A tyrosine in a surface loop, followed directly by a proline and a cysteine, is the most distinctive residue of this site. It belongs to a DUF523 domain-containing protein from Clostridia, targeted here with an 87-residue helical minibinder. All structures and binding outcomes below were computed predictions, not measured results.

Target sequence: MKRILMVSHCVLNSFCENPPARDDYRADILKVVTEKNLSIFQLPCPELCYQGLDRNSIYPCSDEAAAYERYCESLMEPIIKNIDEYEKNGIEISGIIGIETSPSCSVMEKGAIMMKVLFDHLKKKGIKISMQTDMPIRKGENLFIEELKKI

Starting binder: GESLKEKNKRKMRRHLVYYLKWRLSEEDAPAPQEAAKEVKAIIKKSGLGSKKDVEKVLEILRKYEEESGNEQIRKIKEFIERERVRV

Folding the sequences together gives this model.
Amino acid sequence: MKRILMVSHCVLNSFCENPPARDDYRADILKVVTEKNLSIFQLPCPELCYQGLDRNSIYPCSDEAAAYERYCESLMEPIIKNIDEYEKNGIEISGIIGIETSPSCSVMEKGAIMMKVLFDHLKKKGIKISMQTDMPIRKGENLFIEELKKI
Amino acid sequence: GESLKEKNKRKMRRHLVYYLKWRLSEEDAPAPQEAAKEVKAIIKKSGLGSKKDVEKVLEILRKYEEESGNEQIRKIKEFIERERVRV
Repeated sequence: MKRILMVSHCVLNSFCENPPARDDYRADILKVVTEKNLSIFQLPCPELCYQGLDRNSIYPCSDEAAAYERYCESLMEPIIKNIDEYEKNGIEISGIIGIETSPSCSVMEKGAIMMKVLFDHLKKKGIKISMQTDMPIRKGENLFIEELKKI
Repeated sequence: GESLKEKNKRKMRRHLVYYLKWRLSEEDAPAPQEAAKEVKAIIKKSGLGSKKDVEKVLEILRKYEEESGNEQIRKIKEFIERERVRV
């Protein structure tokens, strides 16, 4: 079966990461990807695209949130088209990795701004993702890789 | 200017405070004691454990409490301060 793992940009590219700096999970993630024969769909970094590298994040509770959400809607248009085309052709999006505490890219916190745009579309289309987890700040006592292995 | 390490610490302190404000604005907002545990966990994970770093976090929280009038922020600060005093 053809299956896609969707990942927030910073999961595989730490250059656009805002503090706190996160431990590197790339080897662990890629091991699961190869063992499960997954393809990767890396999402854009909405904060990099909107603000650049040296910026403060925009949070759902901020005055800027509405304008940023509209920007994320535009940014996500081609991504959403690709997702719809994959689903139309029987290609499953089996999982998504977000970013712990990210106001744009957490998938475990309700209301992360880019992910709200994405999940609103998935809900509208009846597209279900069976595995969803956030990449933690630090390795150690967490279930991140165990959750990923359920994909 | 500011070193990269100090700039990253300043950004992490701001992130922590705004993340907390976001969490408190949600329907499933944590109680003050649990919110303080979340804040302390992020401080530890982020390498912001020095007394000076924690004091800067508390000062930013104080400013947000004043601006918002949110009494839960005051309680969260008190729980963070209690554990710092014990250490």

The site was made of loops. The binder's first helix ran from target P19 and D54, past that tyrosine, Y59, to T101 and E109, with binder W22 lying against target Y59, P60, P103 and their neighbors. Each step mutated the running best, initially the starting binder.

The first step combined M12Q and Y19Q. Binder M12 had rested on target P19 and P20, while binder Y19 lay against target T101 and E109, hydrogen bonding to the latter. The calculation disfavored the pair. Q12 kept its contacts, but Q19 left E109 to bond with target Y59 and the T101 backbone, and binder H15 lost its hold on T101. That rearrangement may have been the cost, though neither mutation was tested alone.

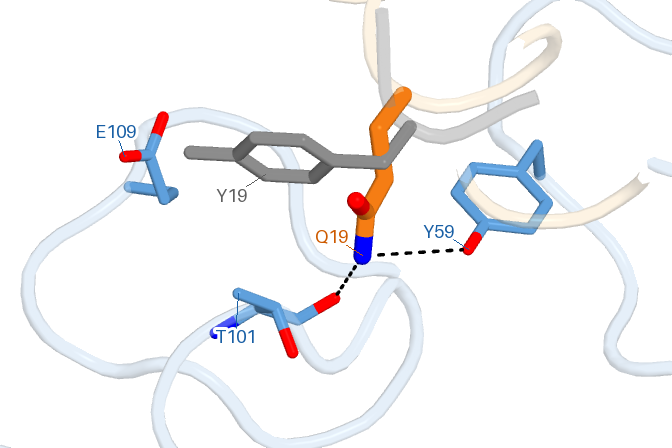
Y19Q with target Y59, T101 and E109; close-ups show the old side chain in gray, the new one in orange and target residues in blue. Only one of the repeated predictions is pictured each time, with dashes for its possible hydrogen bonds; only those that persist from model to model count as bonds in the text.

Next, K7E reversed the charge of a binder lysine that formed a salt bridge with target D54. This was disfavored. The glutamate found no stable partner, as one would expect of an acid facing another acid.

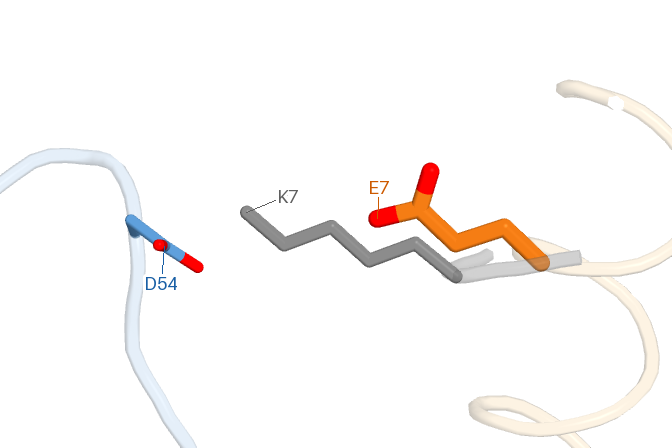
K7E with target D54.

N8H and S25I were tried together, replacing a first-helix asparagine on target P19 and a serine that grazed target C61. The calculation strongly disfavored them and could not place the binder reliably. With no dependable structure, the cause remained unclear.

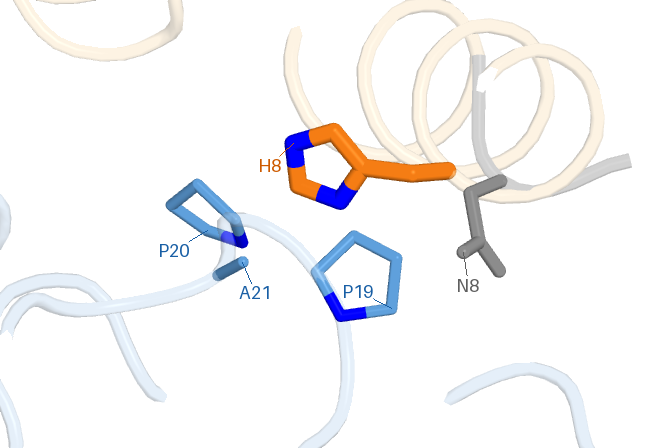
N8H with target P19, P20 and A21.

Y19A trimmed away the binder tyrosine that contacted target T101 and E109. It was heavily disfavored, again leaving the binding mode uncertain. Alanine offers neither a ring nor a hydroxyl, so this single mutation suggested that the tyrosine helped anchor the helix.

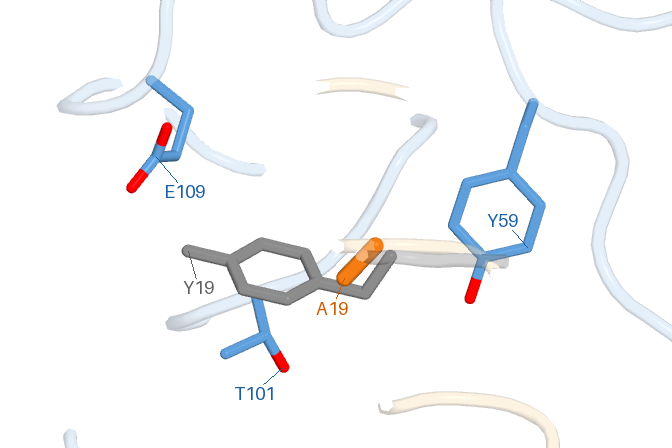
Y19A with target Y59, T101 and E109.

S46P altered the loop after the binder's second helix, where serine only brushed target P20 and R138. It was strongly favored by the calculation and became the running best. The proline made no lasting target contact itself. Binder R14 and R23 gained hydrogen bonds to the backbone of target S57 and K110, respectively, while binder K45 lost target E100 and I137, and binder W22 lost target Y59. Proline restricts the backbone, so it may have stabilized a useful loop shape, but the contacts alone did not explain so large a gain.

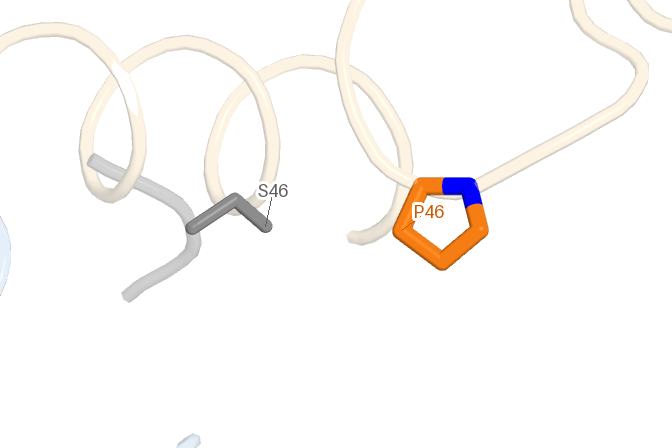
S46P, with the old binder laid onto the new pose and no target residue near enough to draw.

On that background, K7R and Y19F changed the binder's partners for target D54 and E109. Although chemically conservative, the pair was strongly disfavored. The binder shifted, R7 failed to keep the salt bridge, and F19 lay on target Y59 and T101 without contacting E109. Binder K11 and R14 also lost their links to target residues 55 to 57. The missing hydroxyl was a plausible contributor, since no replacement for Y19 had shown the E109 bond, but the arginine could have mattered too.

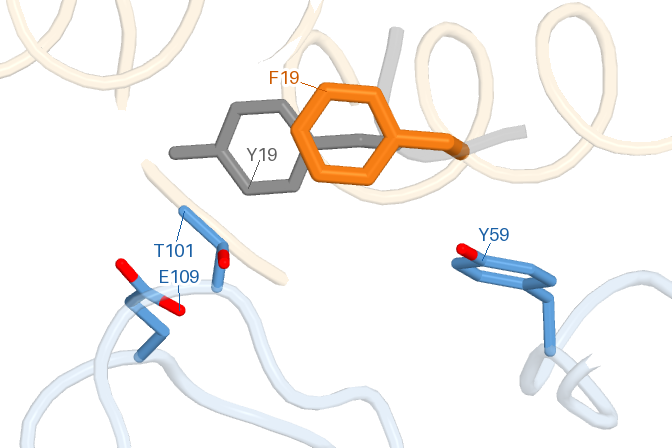
Y19F with target Y59, T101 and E109.

H15D replaced a central binder histidine that touched target P19 and hydrogen bonded to target Y59 and T101. The calculation disfavored it. Aspartate retained only a contact with Y59, probably because it was too short to bridge the loops as the histidine ring had.

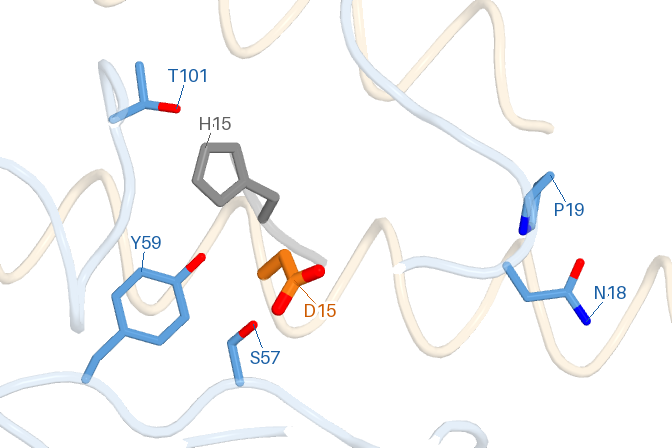
H15D with target N18, P19, S57, Y59 and T101.

The following step paired K21Y with K37R. Binder K21 was by then only skimming target C61, and K37, in the second helix, had no regular target partner. The combination was favored and joined S46P in the running best. Y21 settled against C61, while R37 stayed out of contact. Binder M12 gained target I137, W22 regained target Y59, and R23 formed a salt bridge with target E109, although binder R82 lost its bridge to target E100. An aromatic ring suits a cysteine's polarizable sulfur, making Y21 the likelier contributor, but this step could not separate the two.

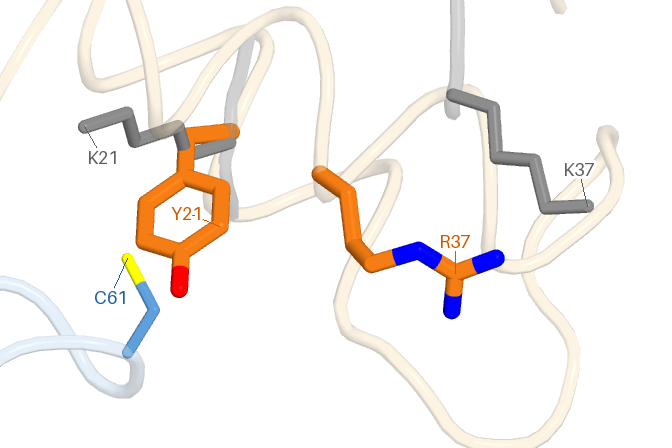
K21Y and K37R, with target C61.

F79A removed a ring in the binder's fourth helix that covered target E100, T101 and I137. This was disfavored by the calculation. Alanine made no sustained contact, and binder M12 also came away from I137, suggesting that the phenylalanine had supported a small hydrophobic cluster.

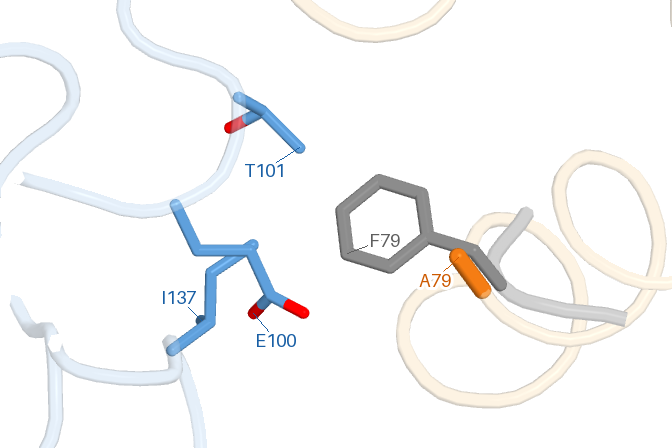
F79A with target E100, T101 and I137.

R23E changed the binder arginine that lay along target E109 and formed a salt bridge with it. The calculation disfavored the reversal. It put two negative charges close together, and a new bridge from binder D28 to target K110 apparently did not compensate.

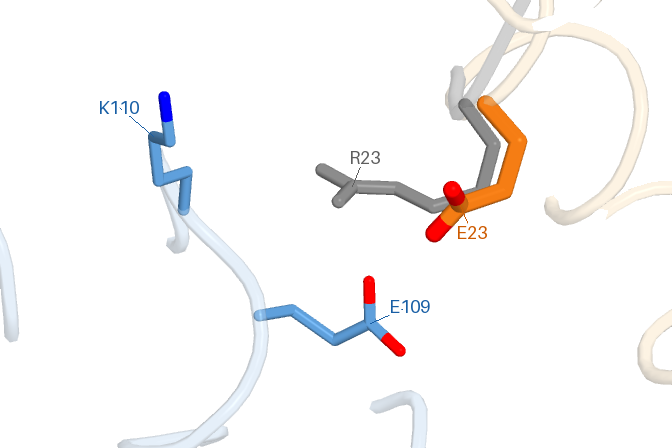
R23E with target E109 and K110.

In the fourth helix, binder R86 rested against target R138 despite their shared positive charge, and R86D made it acidic. The mutation was disfavored. Aspartate hardly reached R138, and binder E83 stopped lying against that residue. Arginines can stack through their flat guanidinium groups, so the original contact may have been worth more than an opposite charge on a short side chain.

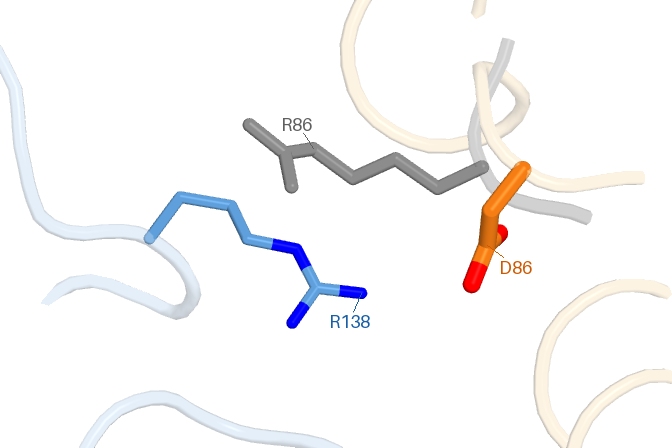
R86D with target R138.

Y18F and R23Y came next, at the binder tyrosine on target Y59 and the arginine paired with target E109. Together they were strongly disfavored. F18 still sat on Y59, whereas Y23 had no consistent contact. The lost salt bridge was the visible change, though removing the hydroxyl at position 18 may have added to the penalty.

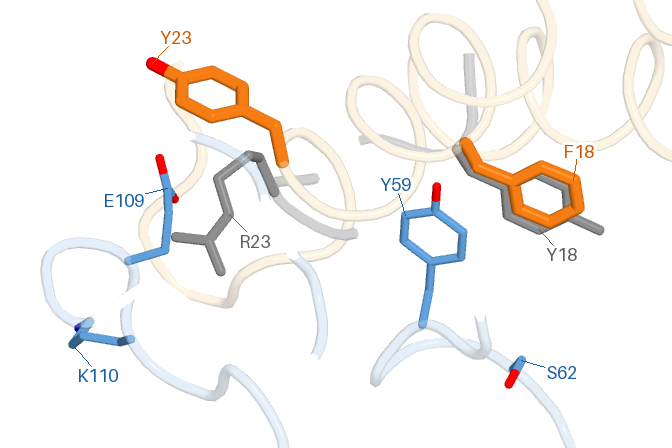
Y18F and R23Y with target Y59, S62, E109 and K110.

Y21V shortened the binder side chain lying on target C61. The calculation disfavored it. Valine made only glancing contact, which suggested that hydrophobicity without the tyrosine's reach was not enough.

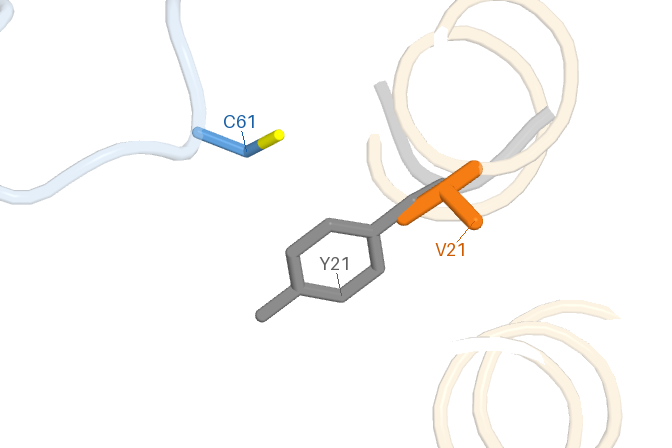
Y21V with target C61.

H15Y with R23H changed the binder histidine bridging target Y59 and T101 and the arginine at target E109. The pair was heavily disfavored by the calculation. Y15 hydrogen bonded to target R22 and T101 but left Y59, while H23 held E109 by a hydrogen bond in place of the salt bridge. Either loss could have mattered: both replacements tried at position 15 lacked the bond to Y59, and all those at 23 lacked the positive charge of arginine.

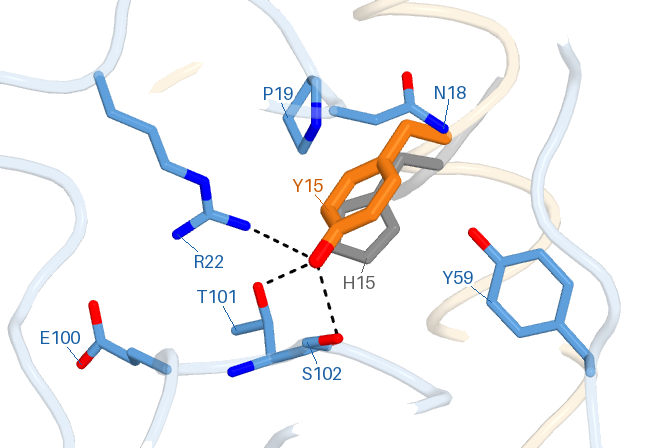
H15Y with target N18, P19, R22, Y59, E100, T101 and S102.

Another step joined Y18N, at the binder ring on target Y59, with F79Y, at the ring on target E100, T101 and I137. It was disfavored. Binder N18 still touched Y59, while Y79 gave up E100 and binder M12 lost I137. A smaller surface at 18 or a disturbed cluster around 79 might have been responsible, despite binder R82 recovering its bridge to E100.

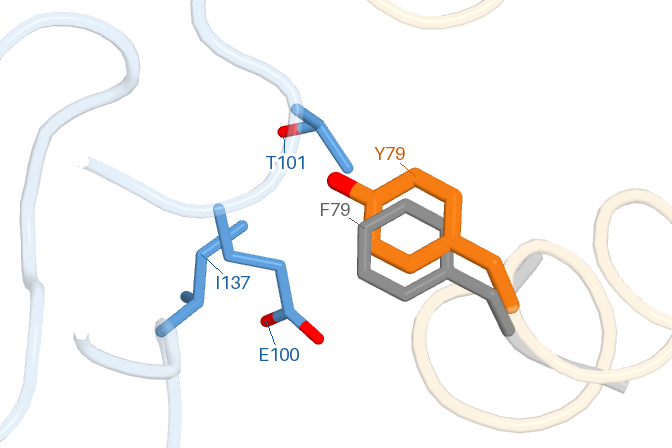
F79Y with target E100, T101 and I137.

E83W replaced a fourth-helix binder glutamate that formed a salt bridge with target R138. The calculation disfavored this mutation. Tryptophan contacted both I137 and R138, but the bridge was gone, and binder M12 and F79 both lost I137. The bulky ring seemed to displace existing packing.

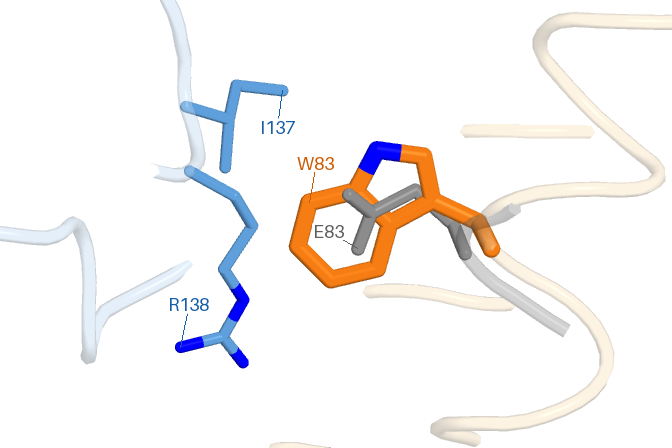
E83W with target I137 and R138.

M12I was then combined with Y21V, changing the binder methionine on target P19 and I137 and the tyrosine on target C61. This was disfavored. I12 kept P19 but not I137, perhaps lacking methionine's reach, and V21 did contact C61 this time. Because Y21V had been disfavored alone, the effect of M12I remained uncertain.

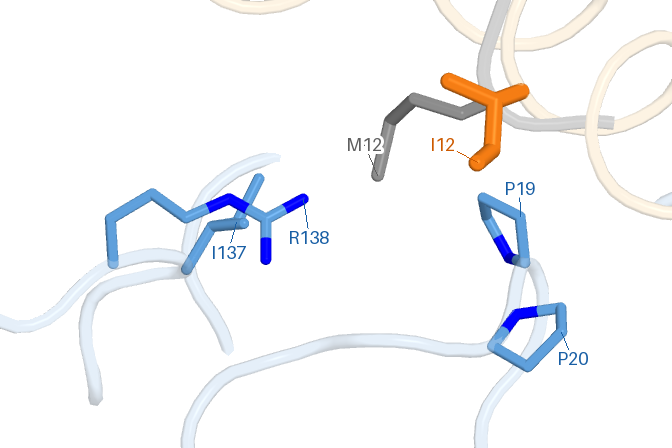
M12I with target P19, P20, I137 and R138.

The best design overall carried S46P, K21Y and K37R. The calculation strongly favored it over the start and modelled its interface with confidence.

Final binder: GESLKEKNKRKMRRHLVYYLYWRLSEEDAPAPQEAAREVKAIIKKPGLGSKKDVEKVLEILRKYEEESGNEQIRKIKEFIERERVRV

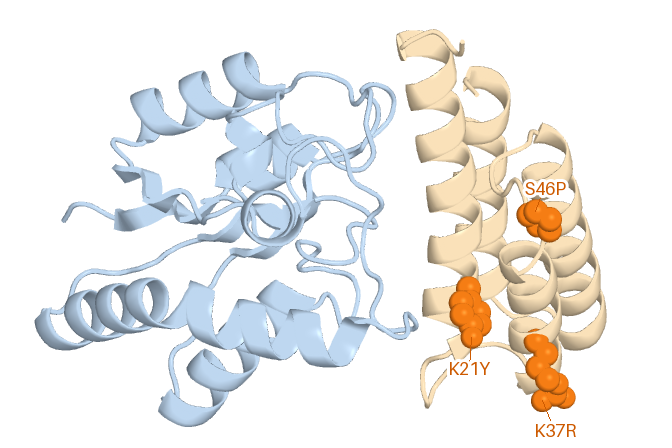
The final complex, with the target in pale blue, the binder in pale orange and side chains that differ from the start as orange spheres.

For this target, the predictions favor a first helix with H15 bridging target Y59 and T101, a tyrosine at 19 bonding to target E109, and a large ring at 21 on target C61. They favor K7 opposite target D54 and R23 opposite target E109. Binder Y18 and W22 flanked target Y59, and binder K11 also paired with target D54, though none of these three was mutated alone.

At the other edge, the predictions favor F79, alongside M12, on target I137, with binder E83 and R86 against target R138. Proline at binder position 46 gave the largest predicted gain without a direct contact. The changes to avoid are acids facing target D54 or E109, small side chains at binder positions 15, 19, 21, 79 or 86, and a bulky ring in place of the salt bridge at 83.